Q: What surface of the target does the binder cover?

A: The target is an RNA polymerase sigma factor from Pseudomonadota. The binder, a 69-residue minibinder, lays its second and third helices across a patch of leucines and aromatic rings bordered by arginines and a polar loop. Structures and binding outcomes alike are computer predictions, not measurements.

Q: The target sequence is: MFTGDRARFSEWVRLHQSFLYRAAWALSGERSAAQDLVQETFALAWRARRQLRDGVAVQAWLYQILRREAMRVWRERQPWDAWDDAHCEGVAGGFNQVDLRIDLLNALQALNPLHREILVPFYLADMNYEQLALALDIPLGTVMSRLSRARRALRQLLEEEGS

And the starting binder is: SEAIRARIERLLEEAKRIEDPNEHLAIMAEILEIALDSGNADILRWALIKMANSGDAFDRALKRRLRNQ

Structure prediction before any mutation:
């Protein structure tokens, strides 16, 4: 263990924890679950820190870890719990909030997990196509079709809420 | 509000001429920030819908170019 590793990792936490928390909240729909996801993400990132080479987008790599943990937790939920009111978080799904950034996060939470997981880094972090491919661990050519389908789902949601 | 919508519309028009996927995403990111900073929920909703339409058109155009190369 060396001081350089800790200093670099501390910088990662400082730069990215706010994004990861907002992303985790958008993915999980609950504040405590979001905190747990962010903590687990940084723990996993620390253990894997030497796999990340210079020049790789740290934020996209961190999101990849976060996303995988969020999907693992979601898959481990009981099927009936997934049907109940889990999707009813943020019942006021329209853009009526004072903070429009919160309104955007609430809209993303209403989407199915596959759609929100690509829109979160796109809208919250300005990730380019290469960063999105890394963040989702998918081929670059797949990013466009996934993003297209997710945007369509968001558009449909927004058009229904406008009524 | 009219000025904000006009800014976004100019960026949407610029996006129609963009061939590079990352430059298109950068324009979409700029539109989103303008809409969020507006404080106007109707503008944000409108912008998100316009951005989705722009992305769909861009994806179709890119696929066409890749097939022709």
């Amino acid at each position: 263990m060396f001081t350089g590793d800790r200093a670099r990792f501390s910088e990662w936490v400082r730069l990215h924890q706010s994004f990861l928390y907002r992303a985790a909240w958008a993915l999980s729909g609950e504040r405590s679950a979001a905190q747990d996801l962010v903590q687990e993400t940084f723990a996993l990132a620390w253990r894997a820190r030497r796999q990340l080479r210079d020049g790789v987008a740290v934020q996209a790599w961190l999101y990849q870890i976060l996303r995988r943990e969020a999907m693992r937790v979601w898959r481990e939920r009981q099927p009936w719990d997934a049907w109940d009111d889990a999707h009813c978080e943020g019942v006021a799904g329209g853009f009526n909030q004072v903070d429009l950034r919160i309104d955007l996060l609430n809209a993303l939470q209403a989407l199915n997990p596959l759609h929100r997981e690509i829109l979160v880094p796109f809208y919250l972090a300005d990730m380019n196509y290469e960063q999105l491919a890394l963040a989702l661990d998918i081929p670059l050519g797949t990013v466009m079709s996934r993003l297209s389908r997710a945007r369509r789902a968001l558009r449909q949601l927004l058009e229904e809420e406008g009524s | 509000s009219e000025a904000i919508r006009a800014r976004i519309e100019r960026l949407l028009e610029e996006a129609k001429r963009i061939e590079d996927p990352n430059e298109h995403l950068a324009i979409m990111a700029e539109i989103l920030e303008i809409a969020l900073d507006s404080g106007n929920a109707d503008i944000l909703r409108w912008a998100l819908i316009k951005m989705a339409n722009s992305g769909d058109a861009f994806d179709r155009a890119l696929k066409r170019r890749l097939r022709n190369q």

How do I tell their residues apart?

A: Every residue here numbered below 70 is the binder's, and the rest are the target's. Each candidate is compared with the parent, the best design so far.

Q: Does proline in place of Leu44, with methionine in place of Asp59, make this a weaker binder?

A: Yes, far weaker by prediction, with no reliable placement on the target. In the third helix, Leu44 rests on Phe95 and Leu100, while Asp59 forms a salt bridge with Arg151. Proline probably distorts the helix, and methionine cannot supply the charge. The starting design remains the parent.

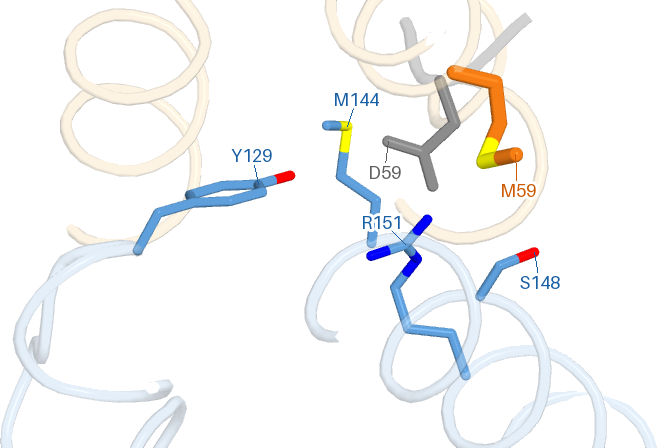
Methionine in place of Asp59, overlaid on the parent's pose near Met144 and Arg151, with the old side chain gray, the new orange and target residues blue. These views use one predicted model apiece and draw its polar contacts as dashes; the discussion ignores those that don't recur across predictions.

Q: With glutamine in place of Leu36 and methionine in place of Ala41, is the candidate a weaker or stronger partner?

A: Weaker, the prediction says. Gln36 hydrogen-bonds to Arg101 but gives up leucine's contact with Leu100, and Met41 meets Asp103 instead of Phe95. Glu33 and Asp37 also lose their salt bridges to Arg101, so the new polar contact seems a poor trade.

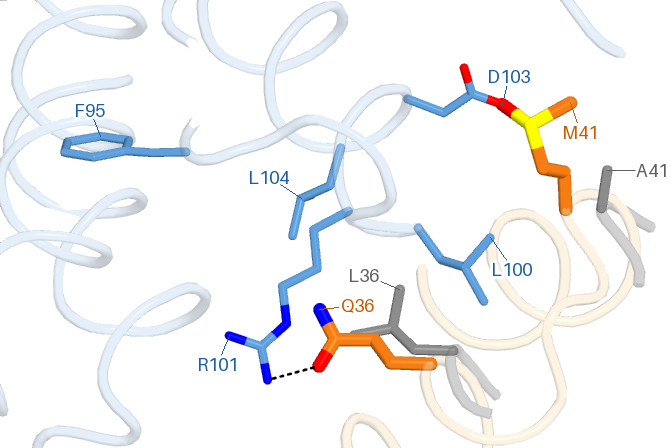
Glutamine in place of Leu36 and methionine in place of Ala41, with Phe95, Leu100, Arg101 and Asp103.

Q: Is binding worse than the parent's with tyrosine in place of Asp37 and methionine in place of Leu48?

A: Yes, it is predicted to be worse. Tyr37 finds nothing lasting to replace the Arg101 salt bridge. Met48 keeps Leu158 but exchanges Tyr123 for Leu104 and Leu154, and the binder's contact with Phe95 goes. Either mutation could be responsible.

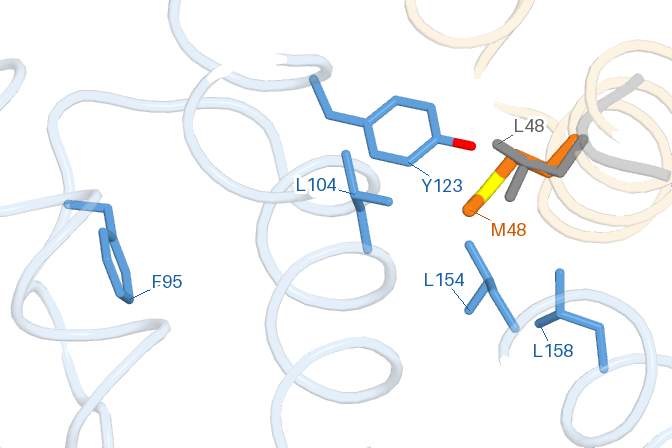
Methionine in place of Leu48, among Leu104, Tyr123, Leu154 and Leu158.

Q: Do phenylalanine in place of Leu25 and glutamate in place of Gly55 weaken binding?

A: Yes, greatly in the prediction, which settles on no dependable arrangement. In the parent, Leu25 lies against Phe122, Asn128 and Tyr129, and Gly55's backbone hydrogen-bonds to Arg151. Both replacements are larger, so crowding is possible, but neither can be singled out.

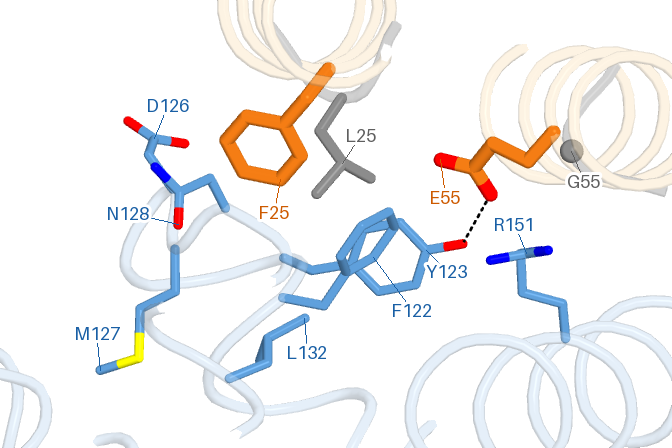
Phenylalanine in place of Leu25 and glutamate in place of Gly55, with Phe122, Tyr123, Asn128 and Arg151.

Q: Weaker or stronger with lysine in place of Leu32 and isoleucine in place of Ala52?

A: Much stronger, as modelled, and this becomes the parent. Lys32 leaves Leu104 but stays against Tyr123, hydrogen-bonds to its backbone and forms a salt bridge with Asp126. Ile52 keeps alanine's contacts with Arg151 and Arg155 and also reaches Leu154. Charge pairing and fuller packing plausibly outweigh the loss of Phe95 and of Arg45's hydrogen bond to Leu158.

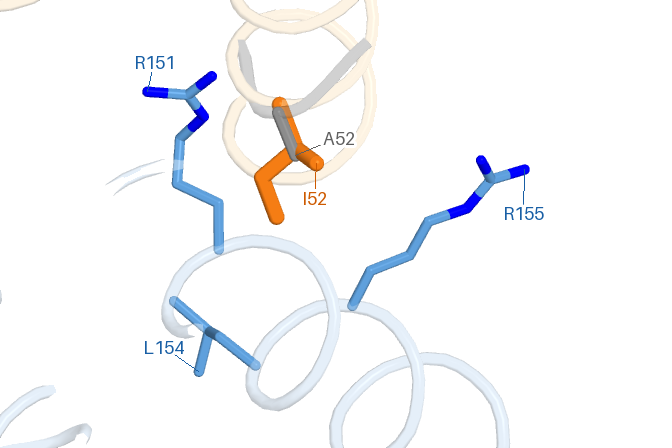
Isoleucine in place of Ala52, beside Arg151, Leu154 and Arg155.

Q: Does it bind worse than this parent with aspartate in place of Asn22 and isoleucine in place of Leu44?

A: Yes, computed binding is worse. Asn22 hydrogen-bonds to Glu130 and the Tyr129 backbone, whereas Asp22 only grazes Asn128, perhaps repelled by Glu130. Ile44, branched nearer the backbone, loses leucine's contact with Leu100. The parent stays.

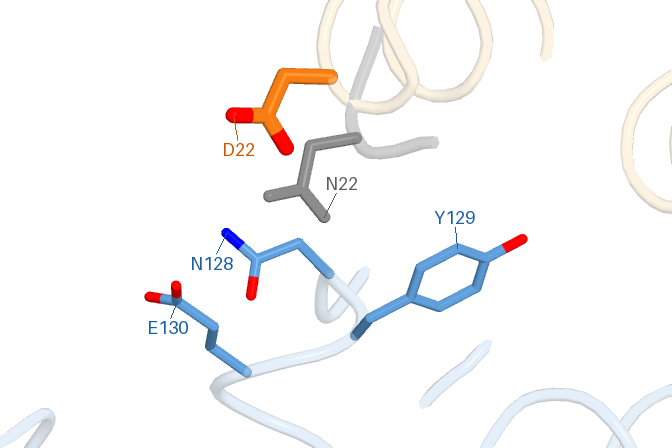
Aspartate in place of Asn22, near Asn128, Tyr129 and Glu130.

Q: Is binding weakened by isoleucine in place of Ser38 and tyrosine in place of Leu48?

A: Yes, predicted binding falls sharply. Ser38 only brushes Leu100, and Ile38 holds nothing. Tyr48 keeps Tyr123 but swaps Leu158 for Leu104. Leu36 also leaves Leu100 and the Arg101 salt bridges break, suggesting that the added bulk displaces the second helix.

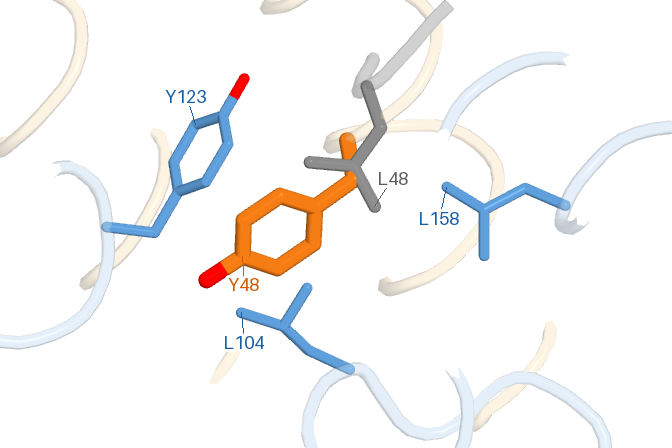
Tyrosine in place of Leu48, with Leu104, Tyr123 and Leu158.

Q: Do asparagine in place of Leu25 and serine in place of Asp37 give a weaker or stronger partner?

A: Apparently neither, going by the prediction, so the parent stays. Asn25 retains Phe122 but not Asn128 or Tyr129, and Ser37 drops the Arg101 salt bridge. Those contacts may be dispensable, or offset as Ile49 meets Glu159 and Met51 meets Tyr123.

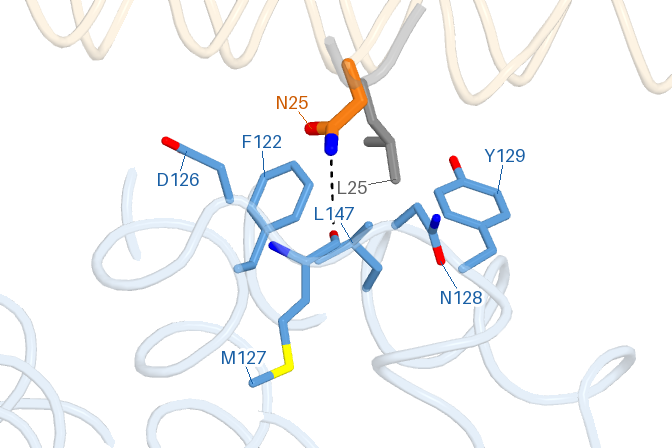
Asparagine in place of Leu25, near Phe122, Asn128 and Tyr129.

Q: Is the binder worse with glutamate in place of Asp59 and tyrosine in place of Leu62?

A: No, it is expected to bind better, and it becomes the parent. Both positions still touch Met144, which Pro21 now reaches too. The longer Glu59 trades the Arg151 salt bridge for a hydrogen bond to Ser148. Tyrosine may offer methionine a broader face, though the contacts do not clearly explain the gain.

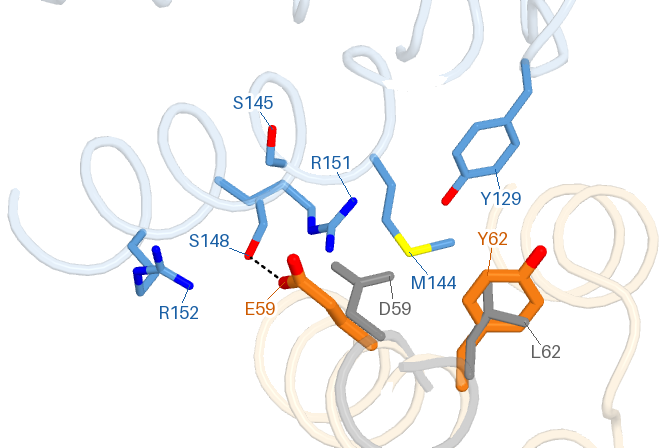
Glutamate in place of Asp59 and tyrosine in place of Leu62, with Met144, Ser148 and Arg151.

Q: Do methionine in place of Pro21 and aspartate in place of Tyr62 make it weaker?

A: Not weaker, just about equivalent in the prediction, and the parent is kept. Met21 touches Tyr129 and Met144 as proline does. Asp62 leaves Met144 and Asn22 loses its hold on the loop, while Glu59 pairs with Arg151. The ring at 62 therefore looks optional, at least in this combination.

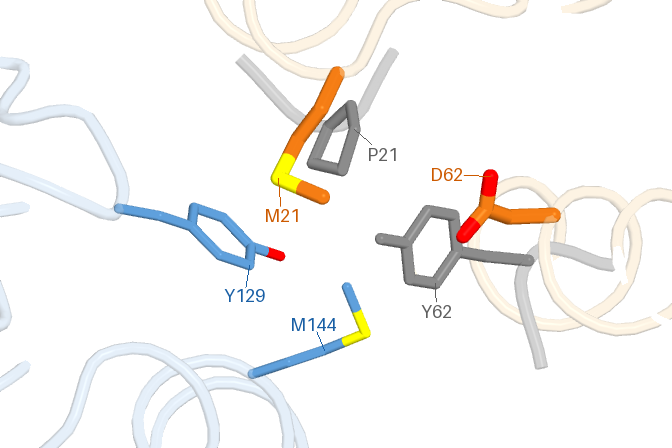
Methionine in place of Pro21 and aspartate in place of Tyr62, near Tyr129 and Met144.

Q: Is a candidate with threonine in place of Leu36 and serine in place of Glu59 weaker or stronger?

A: Far weaker, it appears from the model. Thr36 loses Leu100 and Arg101, while Ser59 keeps Met144 but not the bond to Ser148. Both may simply be too short. Glu33's salt bridge to Arg101 and Leu44's contact with Leu100 also disappear.

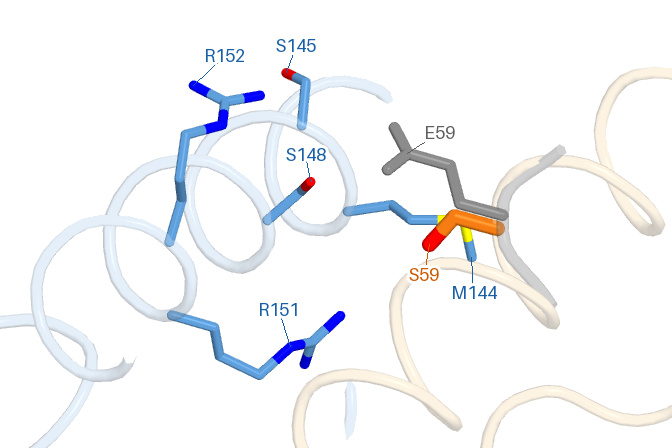
Serine in place of Glu59, near Met144, Ser148 and Arg151.

Q: Does it fare worse than the parent with leucine in place of Asn22 and tyrosine in place of Ile52?

A: Yes, far worse as computed, and no trustworthy complex emerges. Leucine's side chain cannot make Asn22's hydrogen bonds to the loop. Tyrosine may be too big for the space Ile52 fills among Arg151, Leu154 and Arg155.

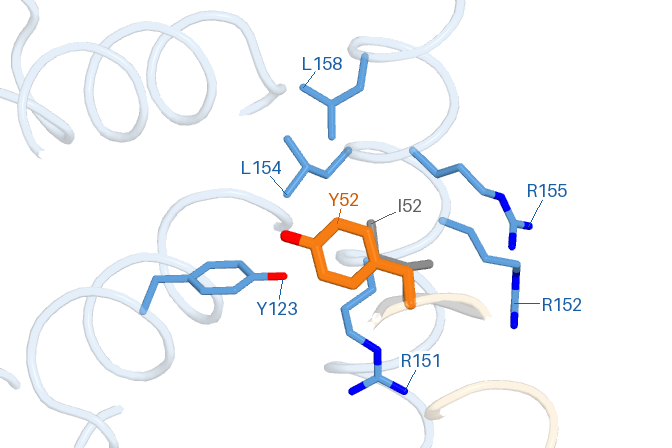
Tyrosine in place of Ile52, overlaid on the parent's pose beside Arg151, Leu154 and Arg155.

Q: Would lysine in place of Leu25, with lysine in place of Glu33, weaken the binder?

A: Yes, it is modelled as weaker. Lys25 gains a salt bridge with Asp126 and a hydrogen bond to the Phe122 backbone, but leaves Asn128 and Tyr129. Lys33 ends Glu33's unfavorable closeness to Asp126, yet forfeits the Arg101 salt bridge. With Lys32 already serving Asp126, more positive charge may add little.

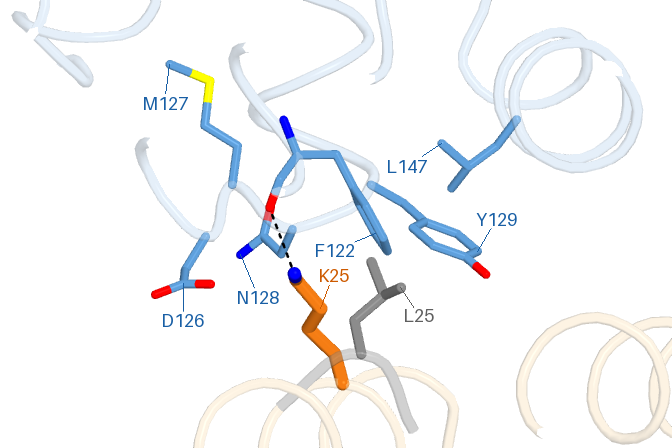
Lysine in place of Leu25, with Phe122, Asp126, Asn128 and Tyr129.

Q: Weaker or stronger with threonine in place of Ile34 and glutamate in place of Gly55?

A: Stronger, by prediction, making this the parent. Position 34 has no lasting target contact either way. Where glycine hardly meets Arg151, Glu55 forms a salt bridge with it, hydrogen-bonds to Tyr123 and lies against Phe122. Glu59 also pairs with Arg151, and Lys63 reaches Met144, though Asn22 loosens. Glu55 is the likelier contributor, but is never tried alone; its earlier poor showing may reflect Phe25 or the different parent.

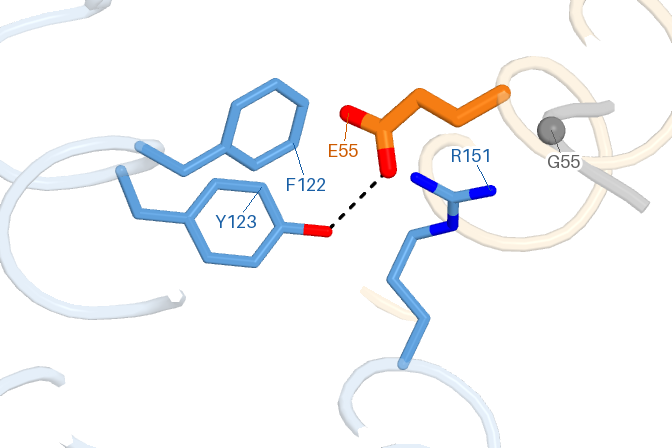
Glutamate in place of Gly55, among Phe122, Tyr123 and Arg151.

Q: Is binding worse than this parent's after tyrosine in place of Asn22 and leucine in place of Lys63?

A: Yes, worse in the model. Tyr22 trades a hydrogen bond to Asn128 for one to Glu130, while leaning on Asn128. Leu63 touches Met144 as lysine does. Glu55 packs less against Tyr123, but the contacts offer no clear explanation.

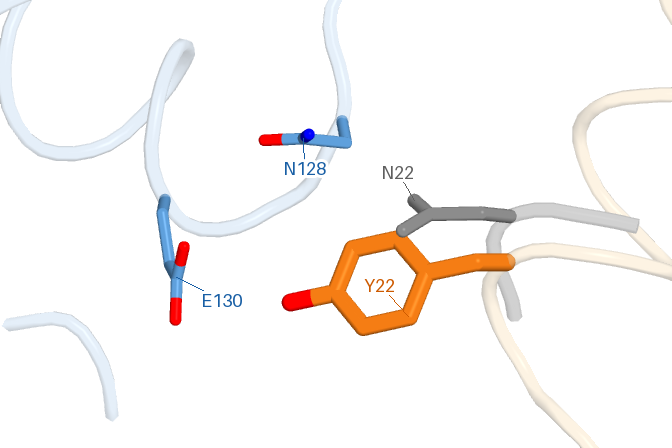
Tyrosine in place of Asn22, beside Asn128 and Glu130.

Q: Do tryptophan in place of Asp37 and methionine in place of Ala41 make a weaker binder?

A: Yes, a much weaker one by prediction. Asp37 only skims Arg101 in this parent, and Trp37 finds no stable partner. Met41 presses on Leu100 and Asp103, which alanine scarcely reaches, while Glu55 again slips from packing against Tyr123. Bulk at this end may shift the binder unfavorably.

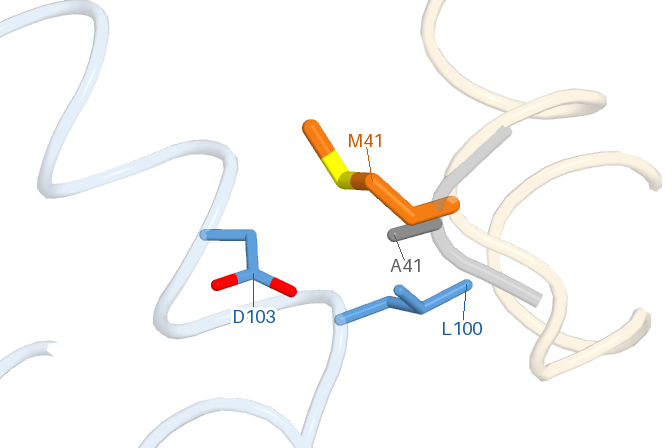
Methionine in place of Ala41, against Leu100 and Asp103.

Q: Which design comes out best overall?

A: The one carrying Lys32, Thr34, Ile52, Glu55, Glu59 and Tyr62. It is predicted to bind far better than the start, with a confidently modelled interface.

Its sequence is: SEAIRARIERLLEEAKRIEDPNEHLAIMAEIKETALDSGNADILRWALIKMINSEDAFERAYKRRLRNQ

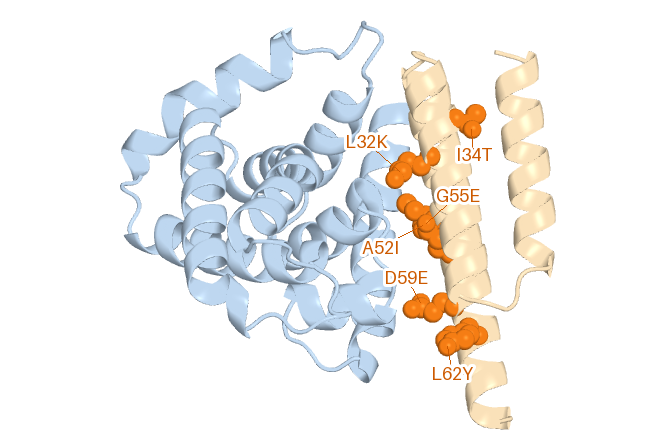
The final complex, with the target pale blue, the binder pale orange and side chains that differ from the start as orange spheres.

Q: What does this target want from a binder?

A: The predictions favor a hydrophobic center with matched charges around it. Leucines at binder positions 36, 44 and 48 cover the target's Leu100, Leu104 and Leu158, and isoleucine at 52 reaches Leu154. Lysine at 32 pairs with Asp126, and glutamate at 33 with Arg101. Acidic side chains at 55, 56 and 59 meet Arg151, with Asp56 also engaging Arg155. Asparagine at 22 suits the polar loop, while 21, 25, 37 and 62 tolerate some change.

Since mutations come in pairs, the warnings are tentative. The predictions disfavor proline at 44, polar replacements at 36, tyrosine at 48 or 52, large side chains at 37 or 41, and removing the acid at 33 or 59.